The target is a DUF306 domain-containing protein from Robiginitalea.

Target sequence: MKYNYCLSIILCLAAFGSCGTPKATGGSGFPYATTWELDFISGTRIAFEGLFPDRKPVLTFNAGEGTASGNSGCNGYTAPVEISGNRIEFGQPGPSTMMYCGPGENQFREMLQKVNRWEVNSNGKLTLLLGDIPMLRFKKASP

Starting binder sequence: GPERRREILEEGRFVLQVAKVDPDEGERQMREFRREVKDEGDYEEDIELVFDLLEAAKKDPRLYERAMERIDARL

Predicted starting complex, target first:
Amino acid sequence: MKYNYCLSIILCLAAFGSCGTPKATGGSGFPYATTWELDFISGTRIAFEGLFPDRKPVLTFNAGEGTASGNSGCNGYTAPVEISGNRIEFGQPGPSTMMYCGPGENQFREMLQKVNRWEVNSNGKLTLLLGDIPMLRFKKASP
Amino acid sequence: GPERRREILEEGRFVLQVAKVDPDEGERQMREFRREVKDEGDYEEDIELVFDLLEAAKKDPRLYERAMERIDARL
Repeated sequence: MKYNYCLSIILCLAAFGSCGTPKATGGSGFPYATTWELDFISGTRIAFEGLFPDRKPVLTFNAGEGTASGNSGCNGYTAPVEISGNRIEFGQPGPSTMMYCGPGENQFREMLQKVNRWEVNSNGKLTLLLGDIPMLRFKKASP
Repeated sequence: GPERRREILEEGRFVLQVAKVDPDEGERQMREFRREVKDEGDYEEDIELVFDLLEAAKKDPRLYERAMERIDARL
């Protein structure tokens, strides 16, 4: 009785491996391969620019590897990520440098561990949420 | 143009979305939005709608969902 919904996830992956449907894994419509620059983070009382004085966090989501990679400020960031439907879950981040780069980096990394949903608005901004609570939002990075 | 109008409406919608669950953060996002659109005279009606919806929902939180639906209908 404790694993009644785990079997459904496996079946869904097997069902979409063919014909006119280009995606085999991850969420339908998720913006893979786009570079995402953070423009909102919840739960701080410091203006956004004061949180990341050197460099704003940037992420790219890699469908083939099932990872998110980029930086969390001045340090590198890489983590496994599971995307299914409108859900998203970050695994434990890999090794990174540990330079101090302002007060926002730890908050950003903590928020990534909490989020469980995603949405993209009609202006192409990606929001990561915990339930209905917007935690992080990203704009497409300038080229 | 239609792209800037969409940007303004989507930013207003985001402020409503935040304010619904965190009013203090909503106020900060409202101030940021007001600063962003202060010189957008071409979109005055859309901007006024967003502010009217924000003020109404601030007074009656049951209106946040309907306010976001009103913006969605204009997108």

All structures here are modeled, and every statement about binding is a prediction drawn from the modeled interface, not a measurement.

The first design combines F14M and E25N, and predicted binding is much weaker than for the starting binder. In the starting model, F14 on the binder's first helix rests against target F40, P134 and R137, while E25 on the second helix also lies against F40. With both replaced, the binder has no reliable placement. Trading a flat ring for flexible methionine may be costly, but either mutation could be responsible.

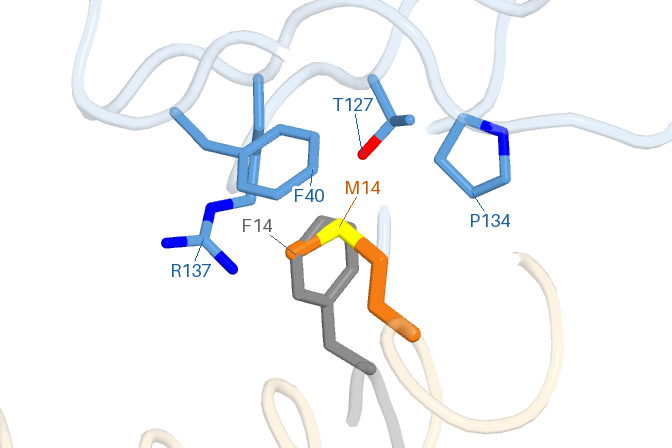
F14M beside target F40, T127, P134 and R137, with the old side chain in gray, the new one in orange and target residues in blue. Each close-up shows one of several predicted models, with close polar atoms joined by dashes; the text goes by what most predictions agree on, which may be fewer bonds.

D24P, in the second helix, scores below the running best, which is still the starting binder. D24 only grazes target R45, and proline makes no lasting contact. Farther away, binder E10 loses its packing against target N121, S122 and N123. Proline's constrained backbone may shift how the helices sit, though the local contacts don't explain that distant loss.

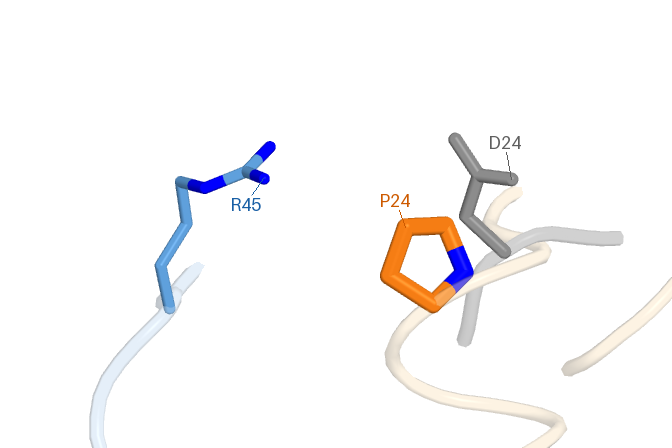
D24P shown with target R45.

With F14W alone, predicted binding is far weaker. The phenylalanine's contacts with target F40, P134 and R137 give way to a complex that cannot be modeled with confidence. Tryptophan is also aromatic and hydrophobic, so those properties are apparently not enough. The site probably suits the particular size and shape of a phenyl ring.

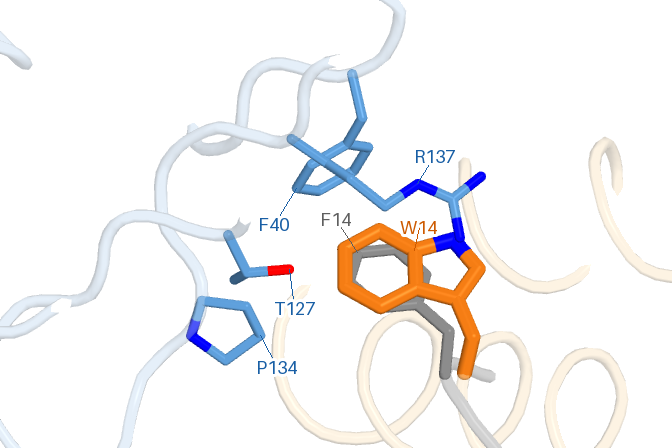
F14W among target F40, T127, P134 and R137.

E10P lands far below the running best. E10, in the first helix, lies along the target's N121, S122 and N123 and hydrogen bonds to both the side chain and backbone of S122. Proline cannot make those side-chain bonds and tends to disrupt a helix. Both effects could contribute to the lack of a dependable binding pose.

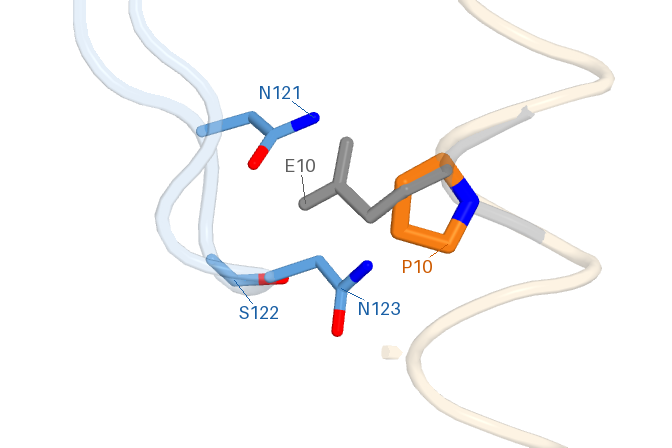
E10P laid onto the earlier design's pose, next to target N121, S122 and N123.

Pairing F14Q with V18L makes predicted binding much weaker. These binder positions are a helical turn apart, and both original residues touch target P134. Glutamine puts a polar amide where the ring was, and leucine adds bulk beside it. No convincing complex emerges, and the effects of the two mutations can't be separated.

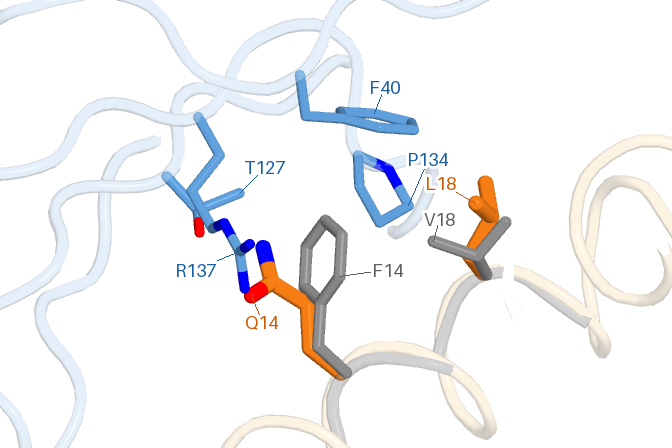
F14Q and V18L laid onto the earlier design's pose, with target F40, T127, P134 and R137.

The next design carries E10D and V18T and scores far below the running best. Aspartate shortens the binder's reach toward target S122, while threonine keeps valine's shape but brings a hydroxyl to the nonpolar contact with target P134. Each change looks conservative, yet together they leave the binder's position uncertain.

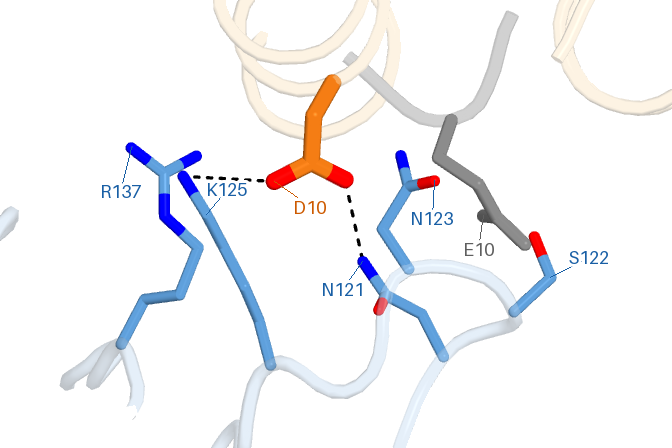
E10D with target N121, S122, N123, K125 and R137.

For F14Y, predicted binding is much weaker. Tyrosine adds only a hydroxyl to the ring that sits against target F40, P134 and R137, but the model no longer settles on a trustworthy pose. As with tryptophan, the likely reading is a closely matched site, here with no room or no partner for the extra polar group.

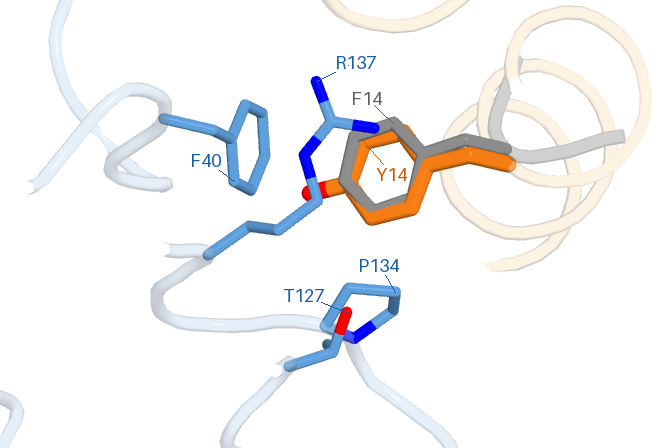
F14Y laid onto the earlier design's pose, near target F40, T127, P134 and R137.

On its own, E10D scores below the running best. Aspartate still hydrogen bonds to the target's S122 side chain and touches N123, and it picks up a bond to the N123 backbone. However, it loses the S122 backbone bond and the packing on N121 and S122. Glutamate's extra length seems to matter as well as its charge. The drop is smaller than with E10D plus V18T, suggesting that V18T added a cost there.

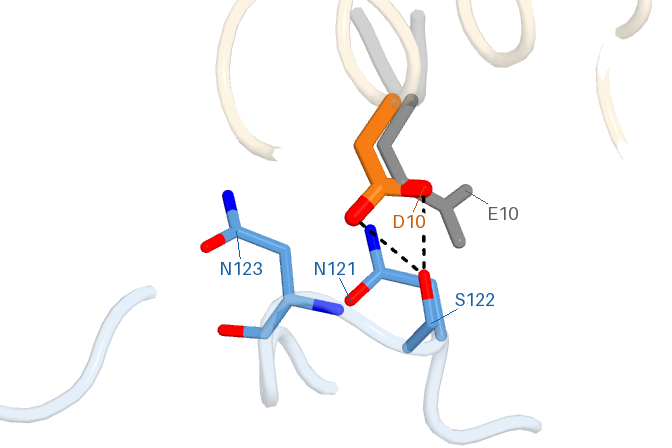
E10D against target N121, S122 and N123.

R6W together with D24K gives much weaker predicted binding. Binder R6 originally leans on target S122, and D24 is at the edge of contact with target R45. A bulky indole may fit poorly by the polar S122 loop, and lysine could be repelled by R45. These remain guesses, since the modeled pose is unreliable and two things change at once.

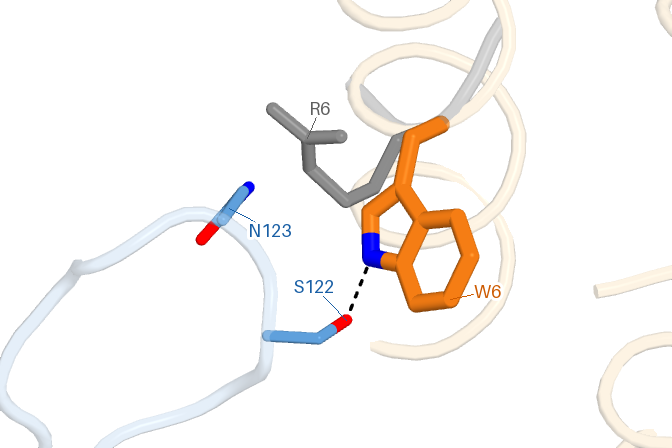
R6W next to target S122 and N123.

E10V comes in far below the running best. Valine is short, branched and nonpolar, so its side chain cannot replace glutamate's hydrogen bonds to target S122, and the binder finds no well-defined position. Aspartate was less damaging, which fits a preference for a carboxylate at this spot.

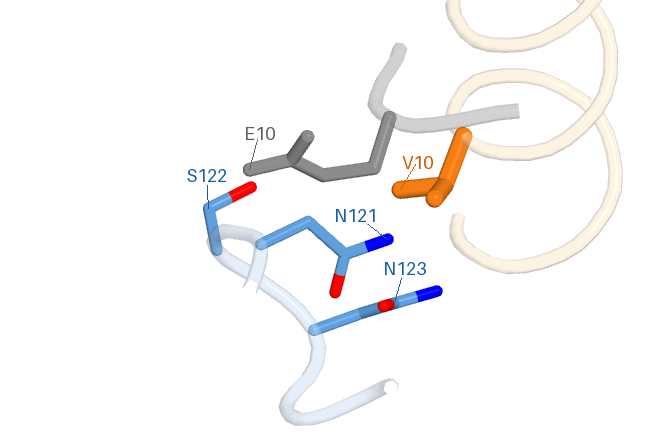
E10V facing target N121, S122 and N123.

With E25D, predicted binding is stronger. E25 lay against target F40, whereas the shorter aspartate only brushes F40, S42 and G43. A compact acid may sit more comfortably beside this target loop, but such light contacts don't clearly explain the gain. The mutation is kept, and this design becomes the running best.

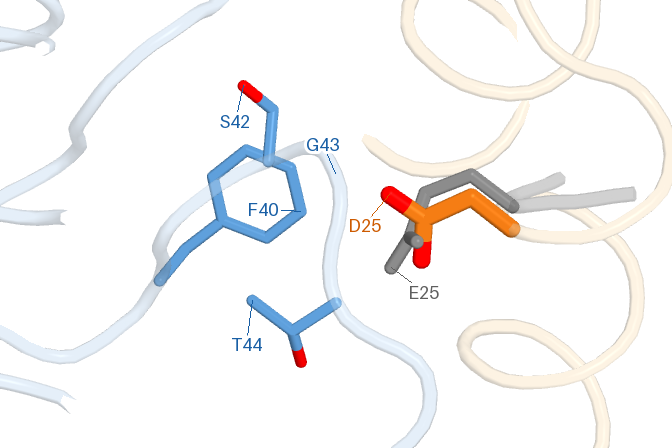
E25D alongside target F40, S42, G43 and T44.

Adding E7H and E10T puts the design far below the new running best. Binder E7 simply touched target N123, while histidine also hydrogen bonds to it, including through the backbone. Binder E11 gains a bond to N123 too, and binder Q17 gains one to target E119. T10 still bonds to target S122 and touches N121 and N123, but lacks glutamate's packing on S122 and its bond to that backbone. Losing that grip may outweigh the additions, although E7H could share the blame.

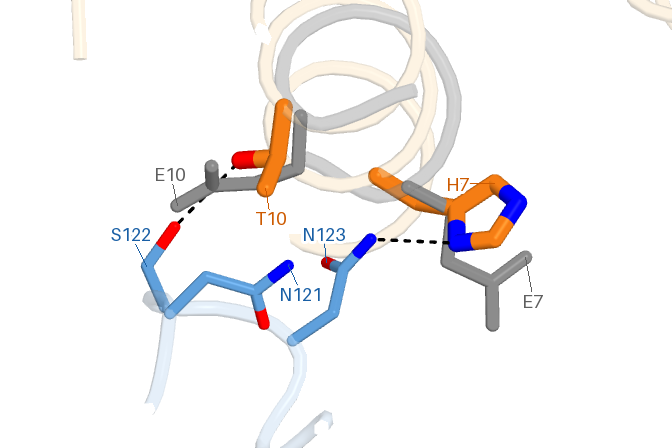
E10T and E7H with target N121, S122 and N123.

L75W, at the binder's C-terminus, makes predicted binding much weaker. Leucine and tryptophan both just skim target S122, so the larger side chain adds no useful contact. Meanwhile, binder E10 loses its packing on S122 and its hydrogen bond to the S122 backbone. The tryptophan may be disturbing that contact indirectly.

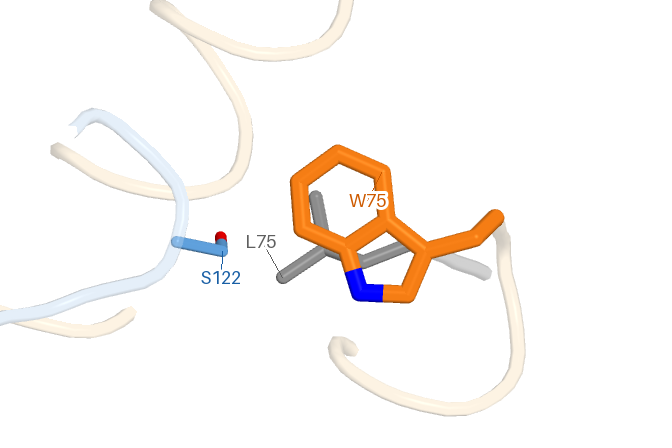
L75W near target S122, with the old binder laid onto the new pose.

A design with E10Q and E11D scores far below the running best. Glutamine keeps the length of E10 but removes the charge facing target S122. Aspartate keeps the charge of E11 but shortens a side chain that forms salt bridges with target K125 and R137. No credible pose remains, and either change, or both, could be the cause.

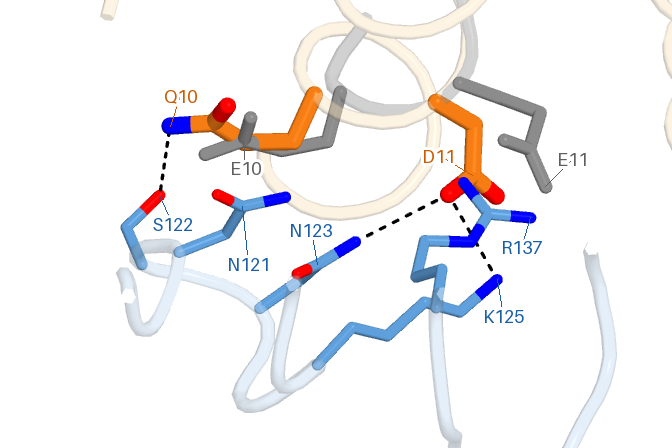
E10Q and E11D with target N121, S122, N123, K125 and R137.

When F14Y is combined with Q29V, predicted binding is far weaker. Both original residues contact target F40, one from each of the first two binder helices, and the variant cannot be placed with confidence. F14Y did much the same alone in the starting binder, so this says little about valine at 29, except that it doesn't rescue the tyrosine.

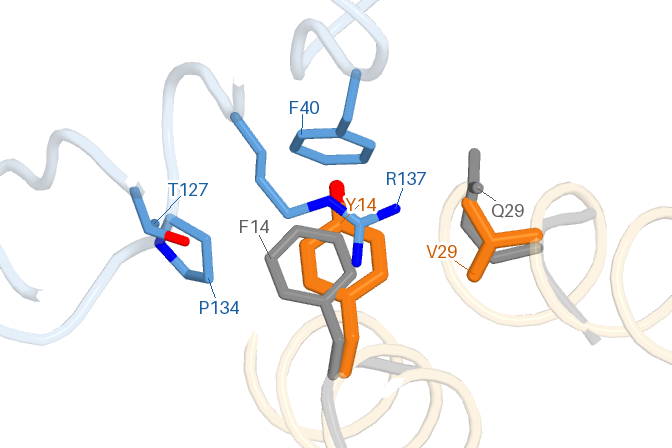
F14Y and Q29V laid onto the earlier design's pose, with target F40, T127, P134 and R137.

E32K scores above the running best. E32, in the second helix, has no persistent contact with the target, while lysine just reaches target D39. Binder D25 also settles against target F40. Replacing a negative charge with a positive one near D39 plausibly improves the electrostatics, even with so light a touch. The running best now carries E25D and E32K.

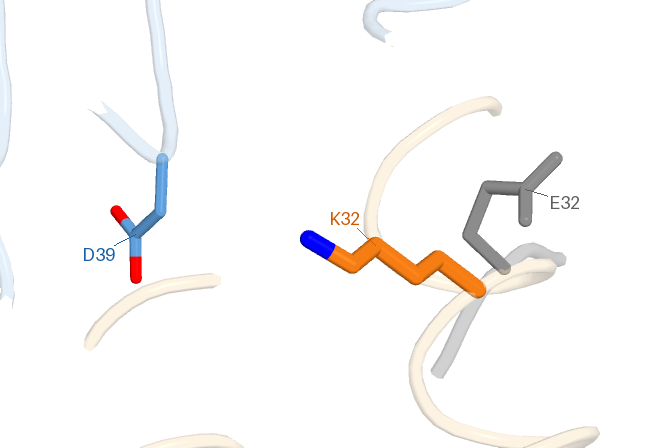
E32K shown with target D39.

With V21H and Q29E added, predicted binding is stronger. V21, on the first helix, touched only target I133. Histidine spreads across target D132, I133 and P134 and hydrogen bonds to the D132 backbone. E29 rests on target F40 just as Q29 did. In addition, binder D25 now packs against target S42 and hydrogen bonds to S42 and the G43 backbone. The histidine's wider contact is an appealing explanation, but neither mutation is tested alone. Both are carried forward.

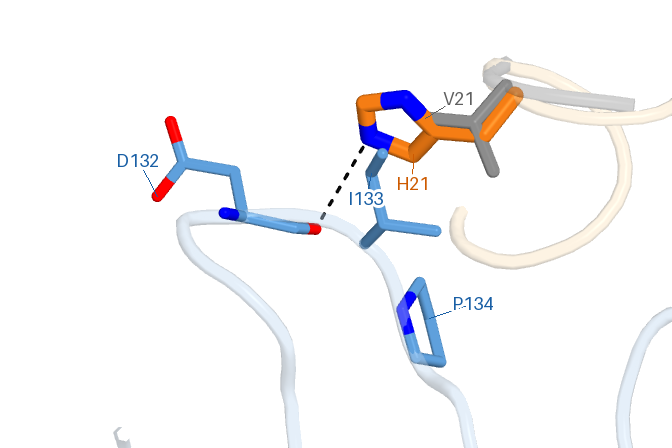
V21H against target D132, I133 and P134.

Q17R scores below the running best. Q17, on the first helix, hydrogen bonds to target E119 and lies against target P134. Arginine forms a salt bridge with E119 but gives up the P134 contact. Elsewhere, binder E7 gains a backbone hydrogen bond with target N123, while binder H21 comes off P134 and binder D25 comes off target F40. The new charge pair apparently doesn't make up for the lost packing.

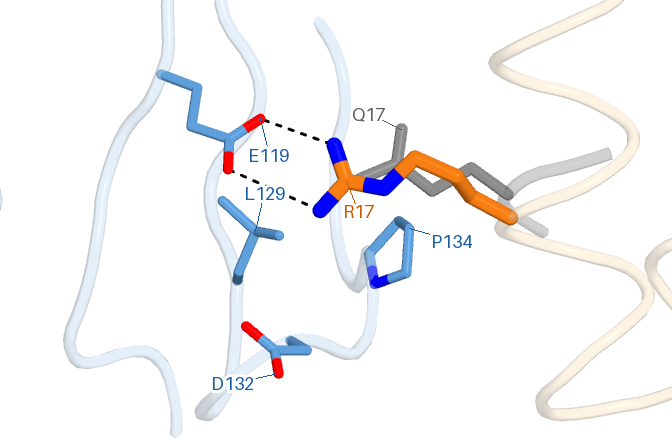
Q17R with target E119, L129, D132 and P134.

The best design overall is the starting binder with V21H, E25D, Q29E and E32K. Its modeled interface is confident, and its predicted binding is much stronger than at the start.

Final binder sequence: GPERRREILEEGRFVLQVAKHDPDDGEREMRKFRREVKDEGDYEEDIELVFDLLEAAKKDPRLYERAMERIDARL

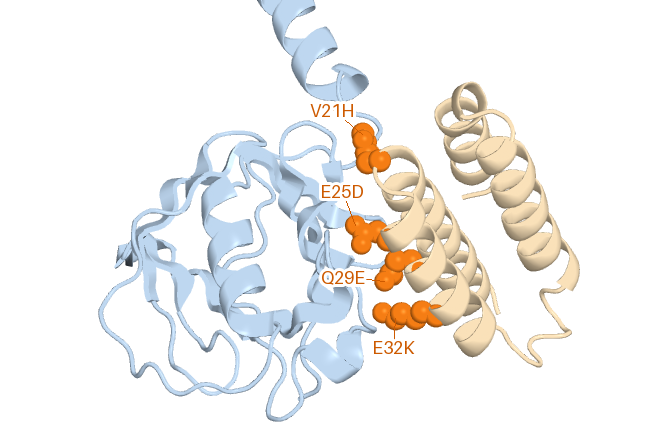
The whole final complex, with the target in pale blue, the binder in pale orange and side chains that differ from the start as orange spheres.

For this target, the predictions favor keeping two anchors on the binder's first helix. One is phenylalanine at 14, against target F40, P134 and R137, where even tyrosine and tryptophan score far lower. The other is glutamate at 10, long enough to lie along target N121 to N123 and hydrogen bond to both the side chain and backbone of S122. Every design that replaces either one scores lower.

Around them, the best model has an acidic E11 paired with target K125 and R137, a small nonpolar V18 on target F40 and P134, and R6 bonded to the target's S122 backbone, though these positions are only ever changed alongside others. Glutamine is preferred to arginine at 17, where it contacts both target E119 and P134.

The gains come from the surrounding positions. The predictions favor a short acid at 25 beside target S42 and G43, and lysine at 32. In the best model that lysine bonds to the target's D39 backbone, despite lying near the positive target R137. Histidine at 21, spanning target D132 to P134, and glutamate at 29, on target F40, are favored as a pair.

Besides changes to the anchors, the predictions argue against proline at 24 and tryptophan at 75, both of which loosen E10's contacts from elsewhere in the binder, and against gaining a salt bridge at the expense of packing on target F40 and P134.